The target is bS6, a protein of the small subunit of the bacterial ribosome. The site lies mostly across its beta strands, where nonpolar side chains sit among charged ones, and extends onto nearby loops and a helix.

Target sequence: MDRFYEVMFIVRPDLAEEEVDKIIASLEQTVTNGGGTIRSTEKMGRRKLAYLVRKFSEGNYILLTVDADGPLVAELERRLRVTEQVIKFITVRMDEEEKRLNKIKAIRASRTKVSDQPAAVEAAEAPAAPAAQEESAPASA

The binder is a nanobody whose starting sequence is: QLQLVESGGGLVQAGGSMRLSCAASRNADFPIMGWHRQAPGKQRELVAKIYVKGEYYADSVKGRFTISRDNTKNTVYLQMNSLKVEDTAVYYCAAFDGVLFEYYWGQGTQVTVSS

Folding the sequences together gives this model.
Amino acid sequence: MDRFYEVMFIVRPDLAEEEVDKIIASLEQTVTNGGGTIRSTEKMGRRKLAYLVRKFSEGNYILLTVDADGPLVAELERRLRVTEQVIKFITVRMDEEEKRLNKIKAIRASRTKVSDQPAAVEAAEAPAAPAAQEESAPASA
Amino acid sequence: QLQLVESGGGLVQAGGSMRLSCAASRNADFPIMGWHRQAPGKQRELVAKIYVKGEYYADSVKGRFTISRDNTKNTVYLQMNSLKVEDTAVYYCAAFDGVLFEYYWGQGTQVTVSS
């Protein structure tokens, strides 16, 4: 049941390092308490945003790569959503386990708009497709 | 509009080598770049990823494939050595745009490994 996910989130650029570390530790604890596994944690540095997010034009990017099931990822998303210091996040499903499911869907993958294996599911599934919270309607009027 | 363009694919004999390249159509910030592939009759699978500090390889390609990037050109490469017939697939470049906060995909390049 566990899948490989990228959980990327952005924290406010004005946080002290120890505050960032506490946020990371809390999310890591959520993963391990929920039966998941942390593969890696990476601080990806300060980076610019395409537009202001909660009045910030940049933020500190954090990447967690985890093995987790759908319910655990949904709980991570919930915690990210309610953490004031987190200004944006996305979860992306990344694993090879999909190949056994894929033999059932092989024909379908060749004829659909599922162009980037994101199974176009809502946040609870956390597909490989970008299912960003606060996503932010793309810029169409 | 951002586009990723793969190149370097083609026909190669088993045991041979090939290098794929993928370049972005304009400068962008890509904290994550990678390669996926889709073999005939199979779903797309992750092959390799390169992050800011680390790399990931699927078990089926470890030791044979090497991912690398040139940040000055926003280009990611896949060096494929000791190619097997099983490596035959369309290879897709993927990049996460850190500014737009979303993944982009290329159109794919065919790699065919003949015995």

Numbering is sequential along each chain and follows no antibody scheme. Every verdict on binding comes from a predicted interface, so structures and outcomes alike are computed, not measured. Each round makes one substitution in the baseline, the best design so far.

## Round 1: D29S

The binder's Asp29, in CDR1, forms a salt bridge with the target's Arg47. Would D29S strengthen the binder's grip?

No, the predicted grip is far weaker, and no reliable pose emerges. Serine is short and neutral, so the lost charge pairing is the likely cost.

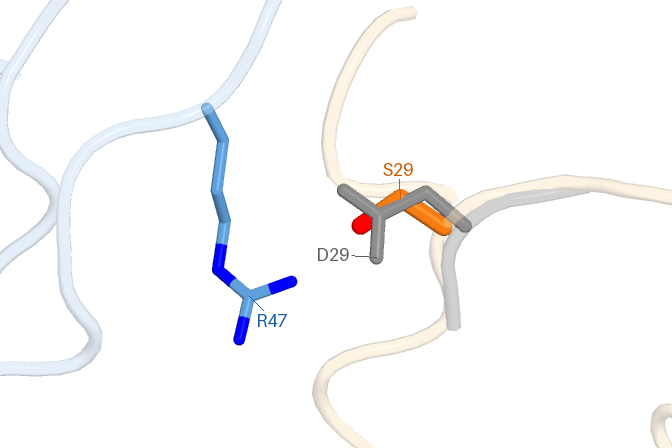
D29S beside target Arg47, with the old side chain gray, the new one orange and target residues blue. Only one of the repeated predictions is pictured each time, with dashes for its possible hydrogen bonds; a bond that most other predictions lack is treated as absent in the text.

## Round 2: F101R

In CDR3, Phe101 rests against the target's Met8, Ile10, Tyr61, Lys88, Phe89 and Ile90. Does F101R leave binding increased, decreased or unchanged?

Greatly decreased, by prediction, with no dependable placement of the binder. Arginine would bring a charge into a largely nonpolar patch, probably a poor exchange for the ring.

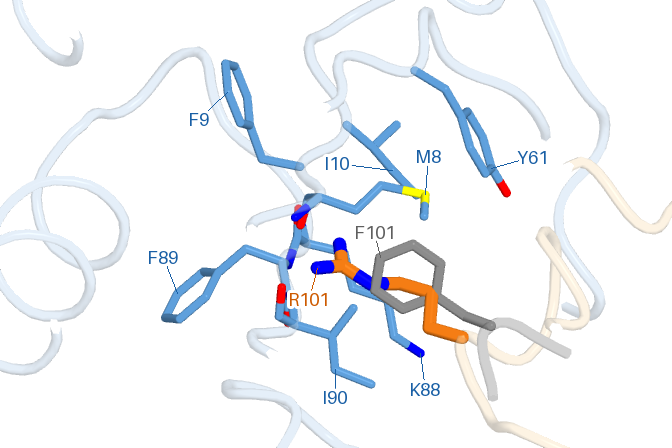
F101R among target Met8, Ile10, Tyr61, Lys88, Phe89 and Ile90.

## Round 3: I32L

Ile32 of CDR1 touches the target's Met8. What is the net effect of I32L on binding?

A large predicted loss, and the pose becomes uncertain. Leucine is equally large and similarly nonpolar but branches farther from the backbone, so shape may matter here, though the contacts do not settle it.

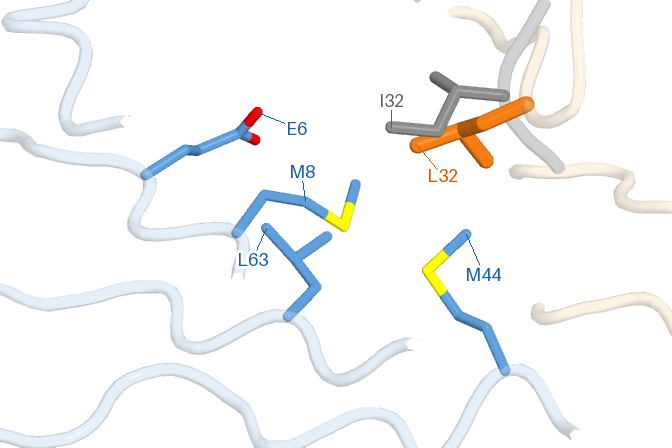
I32L near target Glu6, Met8, Met44 and Leu63.

## Round 4: V52N

Val52, in CDR2, makes a backbone hydrogen bond to the target's Glu42 and leans on its Met44. If V52N were built, would it beat the baseline?

Probably not; they are predicted to be about even, and valine stays. The binder shifts, Asn52 only grazes target Glu42, Met44 and Arg47, and binder Lys53 loses its backbone hydrogen bond to Glu42. These losses seem to cost little, suggesting a tolerant part of the interface.

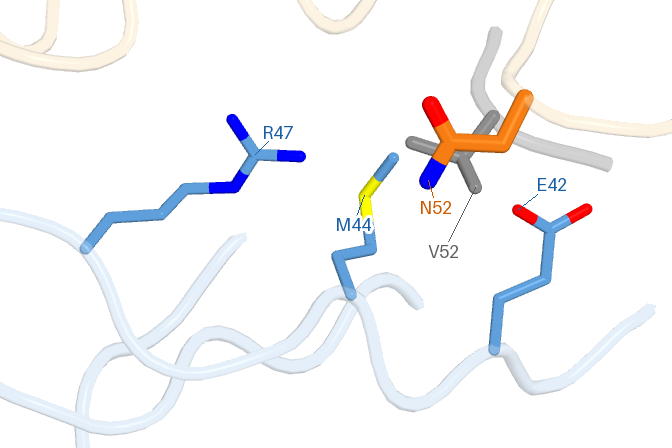
V52N beside target Glu42, Met44 and Arg47.

## Round 5: F101I

The binder's Phe101 covers the patch around target Met8, Ile10 and Ile90. Does the F101I variant hold on more tightly?

Seemingly not; its modelled grip loosens sharply, leaving no trustworthy pose. Isoleucine is nonpolar too, so the patch appears to need the reach or flat face of the ring as well.

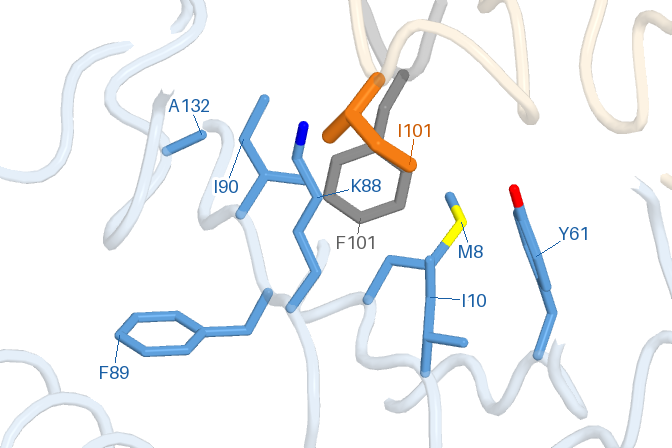
F101I with target Met8, Ile10, Tyr61, Lys88, Phe89 and Ile90.

## Round 6: Y103K

Tyr103, in CDR3, hydrogen-bonds to the target's Glu6 and lies against its Val92. Is Y103K worth synthesizing for tighter binding?

No, it is expected to bind far worse, and its placement is unresolved. Lysine could in principle pair with glutamate, but it probably cannot replace a ring that both packs and positions a hydroxyl.

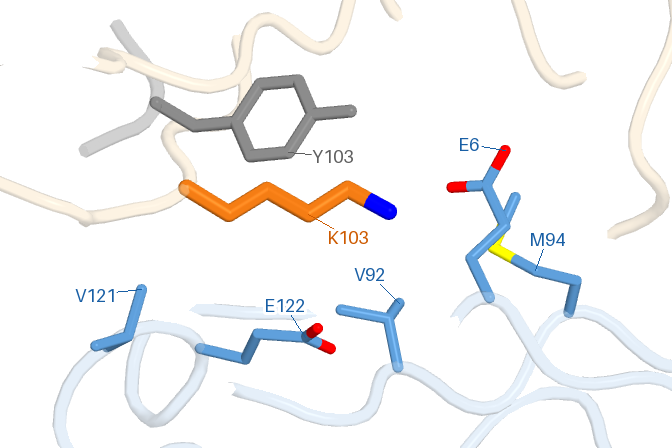
Y103K near target Glu6, Val92 and Met94.

## Round 7: F101Q

Consider the binder's Phe101 again, with target Tyr61 and Phe89 among its neighbours. Would F101Q tighten the interaction?

No, computed binding is much weaker, with no convincing pose. Glutamine's amide needs hydrogen-bond partners, which this greasy surface is unlikely to supply.

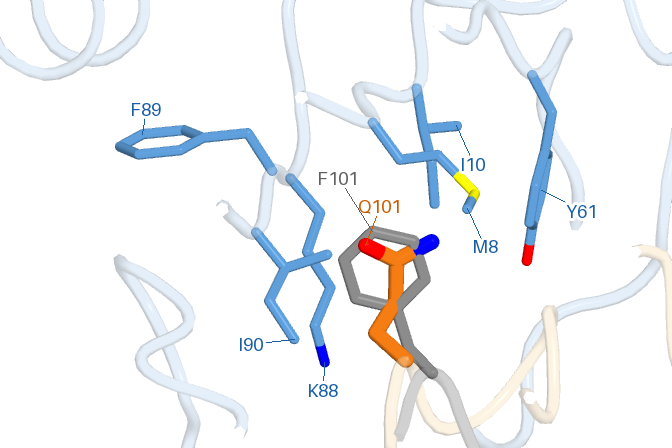
F101Q among target Met8, Ile10, Tyr61, Lys88, Phe89 and Ile90.

## Round 8: D29I

D29I puts a branched hydrocarbon where the binder's Asp29 pairs with target Arg47. Does binding rise, fall or stay level?

It falls steeply in the prediction, and the new contacts cannot be read reliably. Like serine, isoleucine offers arginine no opposite charge, which again points to the salt bridge.

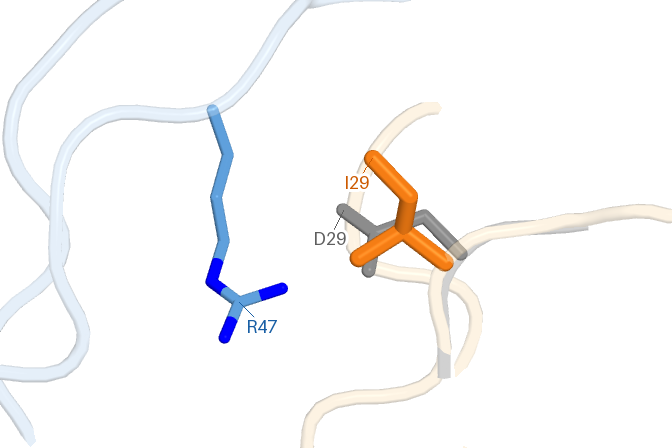
D29I beside target Arg47.

## Round 9: L100V

Leu100, in CDR3, only brushes the target's Ala50. What does L100V do to binding overall?

It brings a heavy predicted loss, with no settled pose. So light a contact does not explain this. Perhaps the shorter valine, branching next to the backbone, disturbs the shape of the loop.

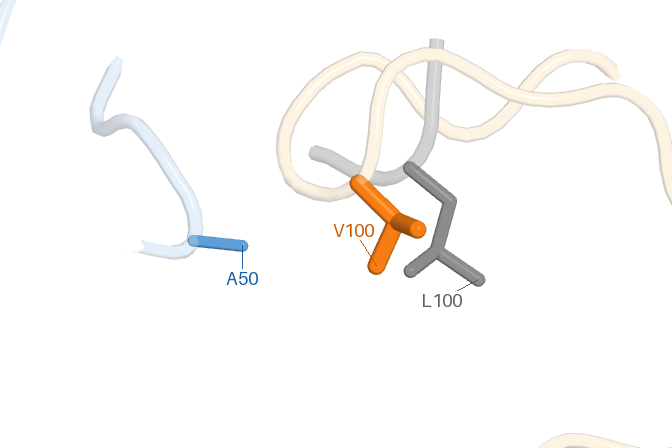
L100V beside target Ala50.

## Round 10: L100Y

L100Y places an aromatic ring at the same binder position, where leucine just reaches target Ala50. Would this variant outdo the baseline?

Most likely, yes: predicted binding improves, and L100Y joins the baseline. Tyr100 now sits against Ala50. As the pose shifts, binder Gln43, Arg44 and Val52 gain packing against target Glu98, Leu101 and Glu42 respectively, while binder Leu46 leaves target Met94. The ring's longer reach plausibly helps, though the repositioning may contribute too.

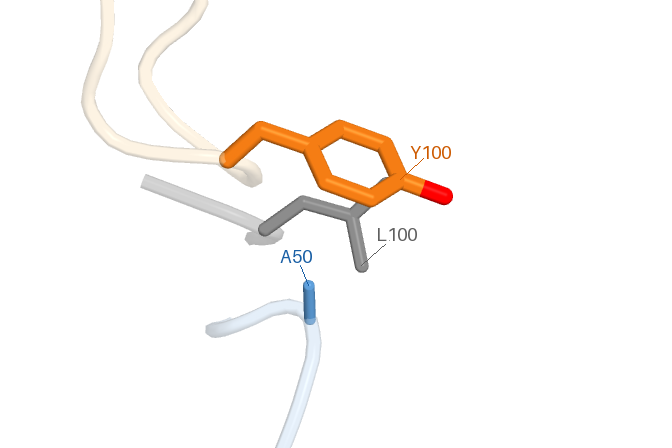
L100Y beside target Ala50.

## Round 11: Y103N

In this baseline, the binder's Tyr103 still bonds to target Glu6 and touches Val92. Does Y103N give a firmer hold?

Apparently not; the computed hold is far looser and the pose doubtful. Asparagine can make hydrogen bonds, but it is probably too short to serve both partners as tyrosine does.

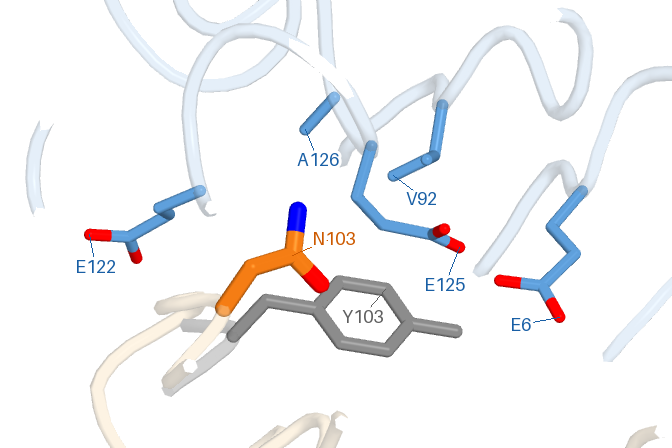
Y103N near target Glu6 and Val92.

## Round 12: F96E

Phe96 of CDR3 lies against the target's Met8 and Ile90. If tighter binding is the goal, is F96E worth making?

No, it is predicted to bind much worse, without a credible pose. Glutamate would put a negative charge against nonpolar side chains, likely sacrificing packing while paying to shed its water.

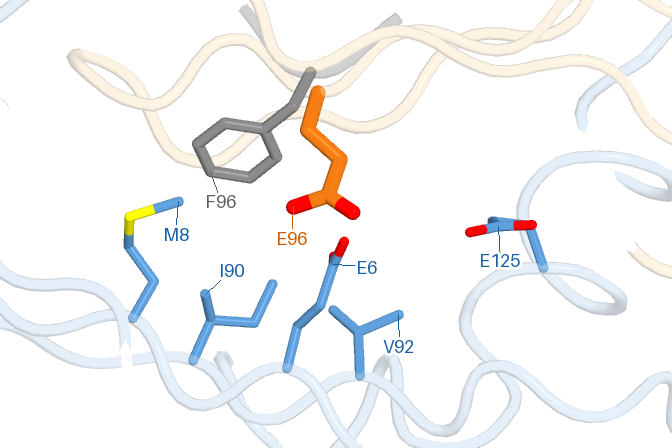
F96E with target Glu6, Met8, Ile90 and Val92.

## Round 13: Y103R

The binder's Tyr103 spans target Glu6 and Val92. Would Y103R, with its flat, positively charged tip, strengthen the grip?

No, the modelled grip weakens greatly, and the binder cannot be placed with confidence. Taken with lysine and asparagine, this suggests that a potential partner for Glu6 is insufficient without tyrosine's shape.

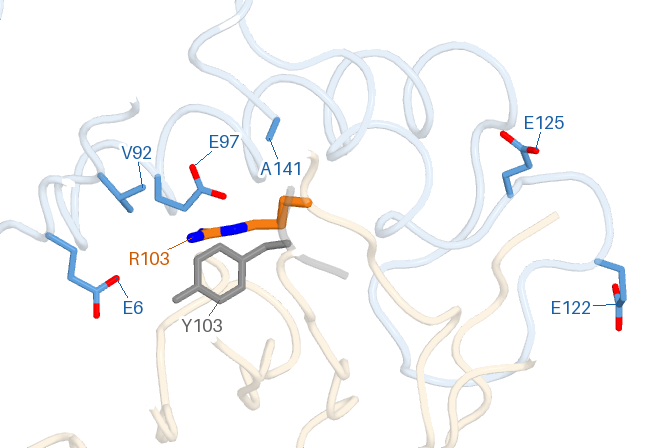
Y103R near target Glu6, Val92 and Glu97.

## Round 14: G98A

Gly98, in CDR3, hydrogen-bonds through its backbone to the target's Tyr61. Is binding increased, decreased or unchanged by G98A?

Greatly increased, by prediction, so G98A is carried forward with L100Y. Ala98 keeps the hydrogen bond and adds packing against Tyr61. The pose adjusts, restoring binder Leu46 to target Met94 and parting binder Gln43 from target Glu98. The methyl group probably fills a small gap and may also steady the loop.

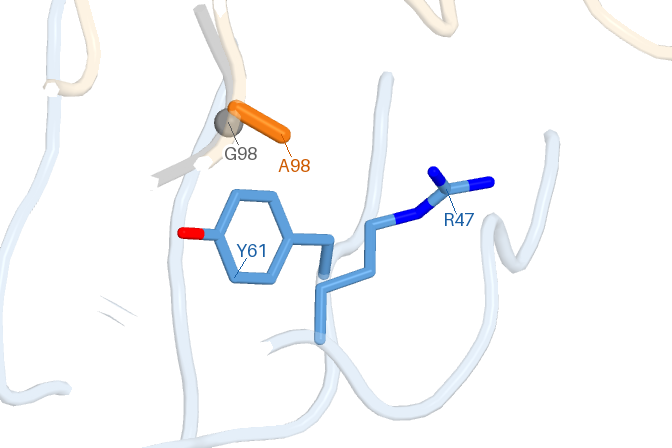
G98A beside target Arg47 and Tyr61.

## Round 15: P31L

Pro31 of CDR1 nestles against the target's Met44 and Arg47. What is the net effect of altering the baseline with P31L?

A large loss in computed binding, with no reliable pose. Proline's compact, rigid ring may both fit this surface and shape CDR1 in a way that leucine cannot.

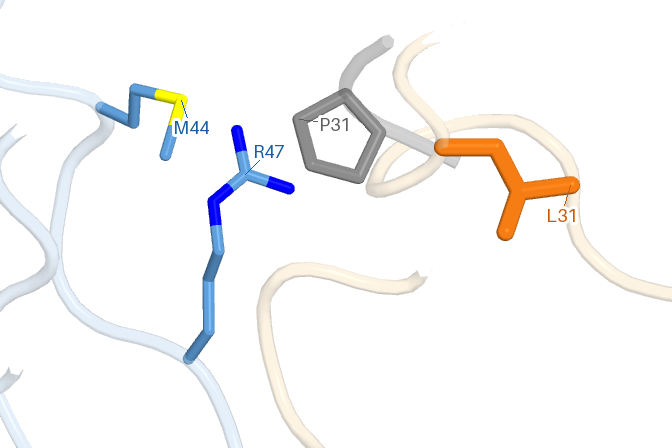
P31L beside target Met44 and Arg47.

## Round 16: V99G

Val99, in CDR3, touches the target's Ala50, and their backbones share a hydrogen bond. Assuming V99G were built, would it beat the baseline?

Most likely, yes: it is predicted to bind better and becomes the baseline. Gly99 keeps the hydrogen bond but gives up the packing, and in the shifted pose binder Tyr51 loses a contact with target Thr65. These contacts do not explain the gain. Glycine may let the loop adopt a more comfortable conformation.

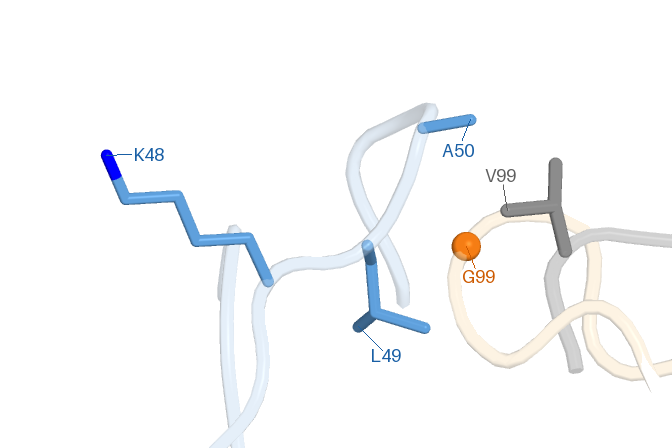
V99G with target Lys48, Leu49 and Ala50.

## Round 17: A98L

The binder's Ala98 meets target Tyr61 through packing and a backbone hydrogen bond. Does the A98L variant hold on more tightly?

Seemingly not; its predicted grip is much looser. Leu98 keeps both interactions and also reaches target Arg47. The binder shifts, its Tyr51 regaining target Thr65 while its Pro31 loses Arg47. The space probably suits a methyl group, with leucine crowding its neighbours.

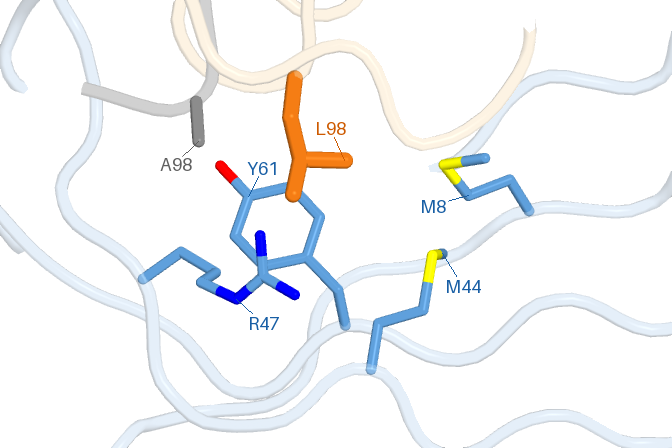
A98L among target Met8, Met44, Arg47 and Tyr61.

## Round 18: D29Y

The binder's Asp29 now rests against target Arg47 as well as forming the salt bridge. Is D29Y worth synthesizing for a tighter grip?

No, expected binding is far worse. Tyr29 touches and hydrogen-bonds to Arg47, but the pose moves. Binder Tyr51 gains target Thr65, while binder Pro31 and Leu46 lose target Arg47 and Phe4 respectively. A neutral hydrogen bond appears to be a poor substitute for the charge pair.

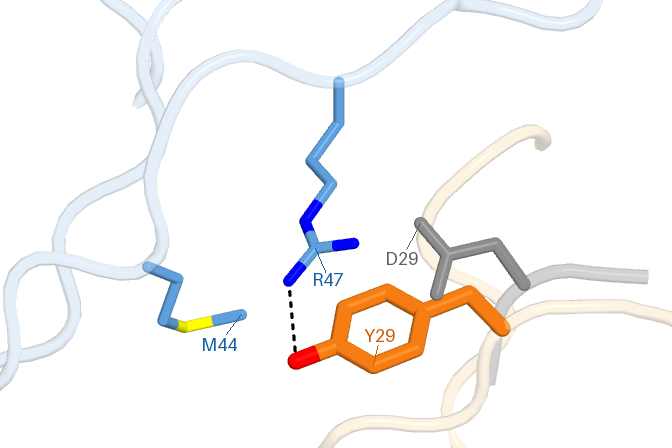
D29Y beside target Met44 and Arg47.

## What the target wants

The best design of the series carries G98A, V99G and L100Y, and is predicted to bind far better than the start, with a confidently modelled interface.

Its sequence is: QLQLVESGGGLVQAGGSMRLSCAASRNADFPIMGWHRQAPGKQRELVAKIYVKGEYYADSVKGRFTISRDNTKNTVYLQMNSLKVEDTAVYYCAAFDAGYFEYYWGQGTQVTVSS

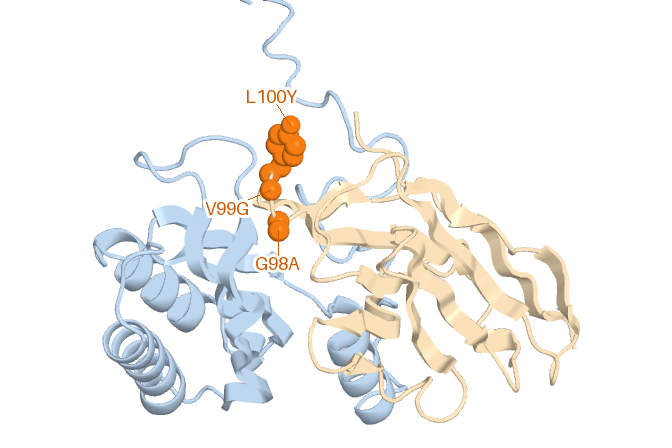
The whole final complex, with the target pale blue, the binder pale orange and the side chains that differ from the start as orange spheres.

The predictions favor an aromatic CDR3 over the target's strands. Binder Phe101 covers the nonpolar patch around target Met8, Ile10 and Ile90, binder Phe96 adds to the packing at Met8, and binder Tyr103 links target Glu6 and Val92. The binder's Lys49 and Tyr51 also engage Glu6, though neither is varied here.

Between those rings, the predictions favor closely matched sizes: alanine at binder position 98 against target Tyr61, glycine at 99 bonding to the backbone of target Ala50, and tyrosine at 100 against the target's Ala50 and Tyr51. In CDR1 they favor a negative Asp29 facing target Arg47, with Pro31 and Ile32 fitted against target Met44. Binder position 52 looks more forgiving, on the evidence of one substitution.

The changes to avoid, by these predictions, are removing the charge at binder position 29, putting leucine at 31, 32 or 98, shortening 100 to valine, and giving up the rings at 96, 101 or 103.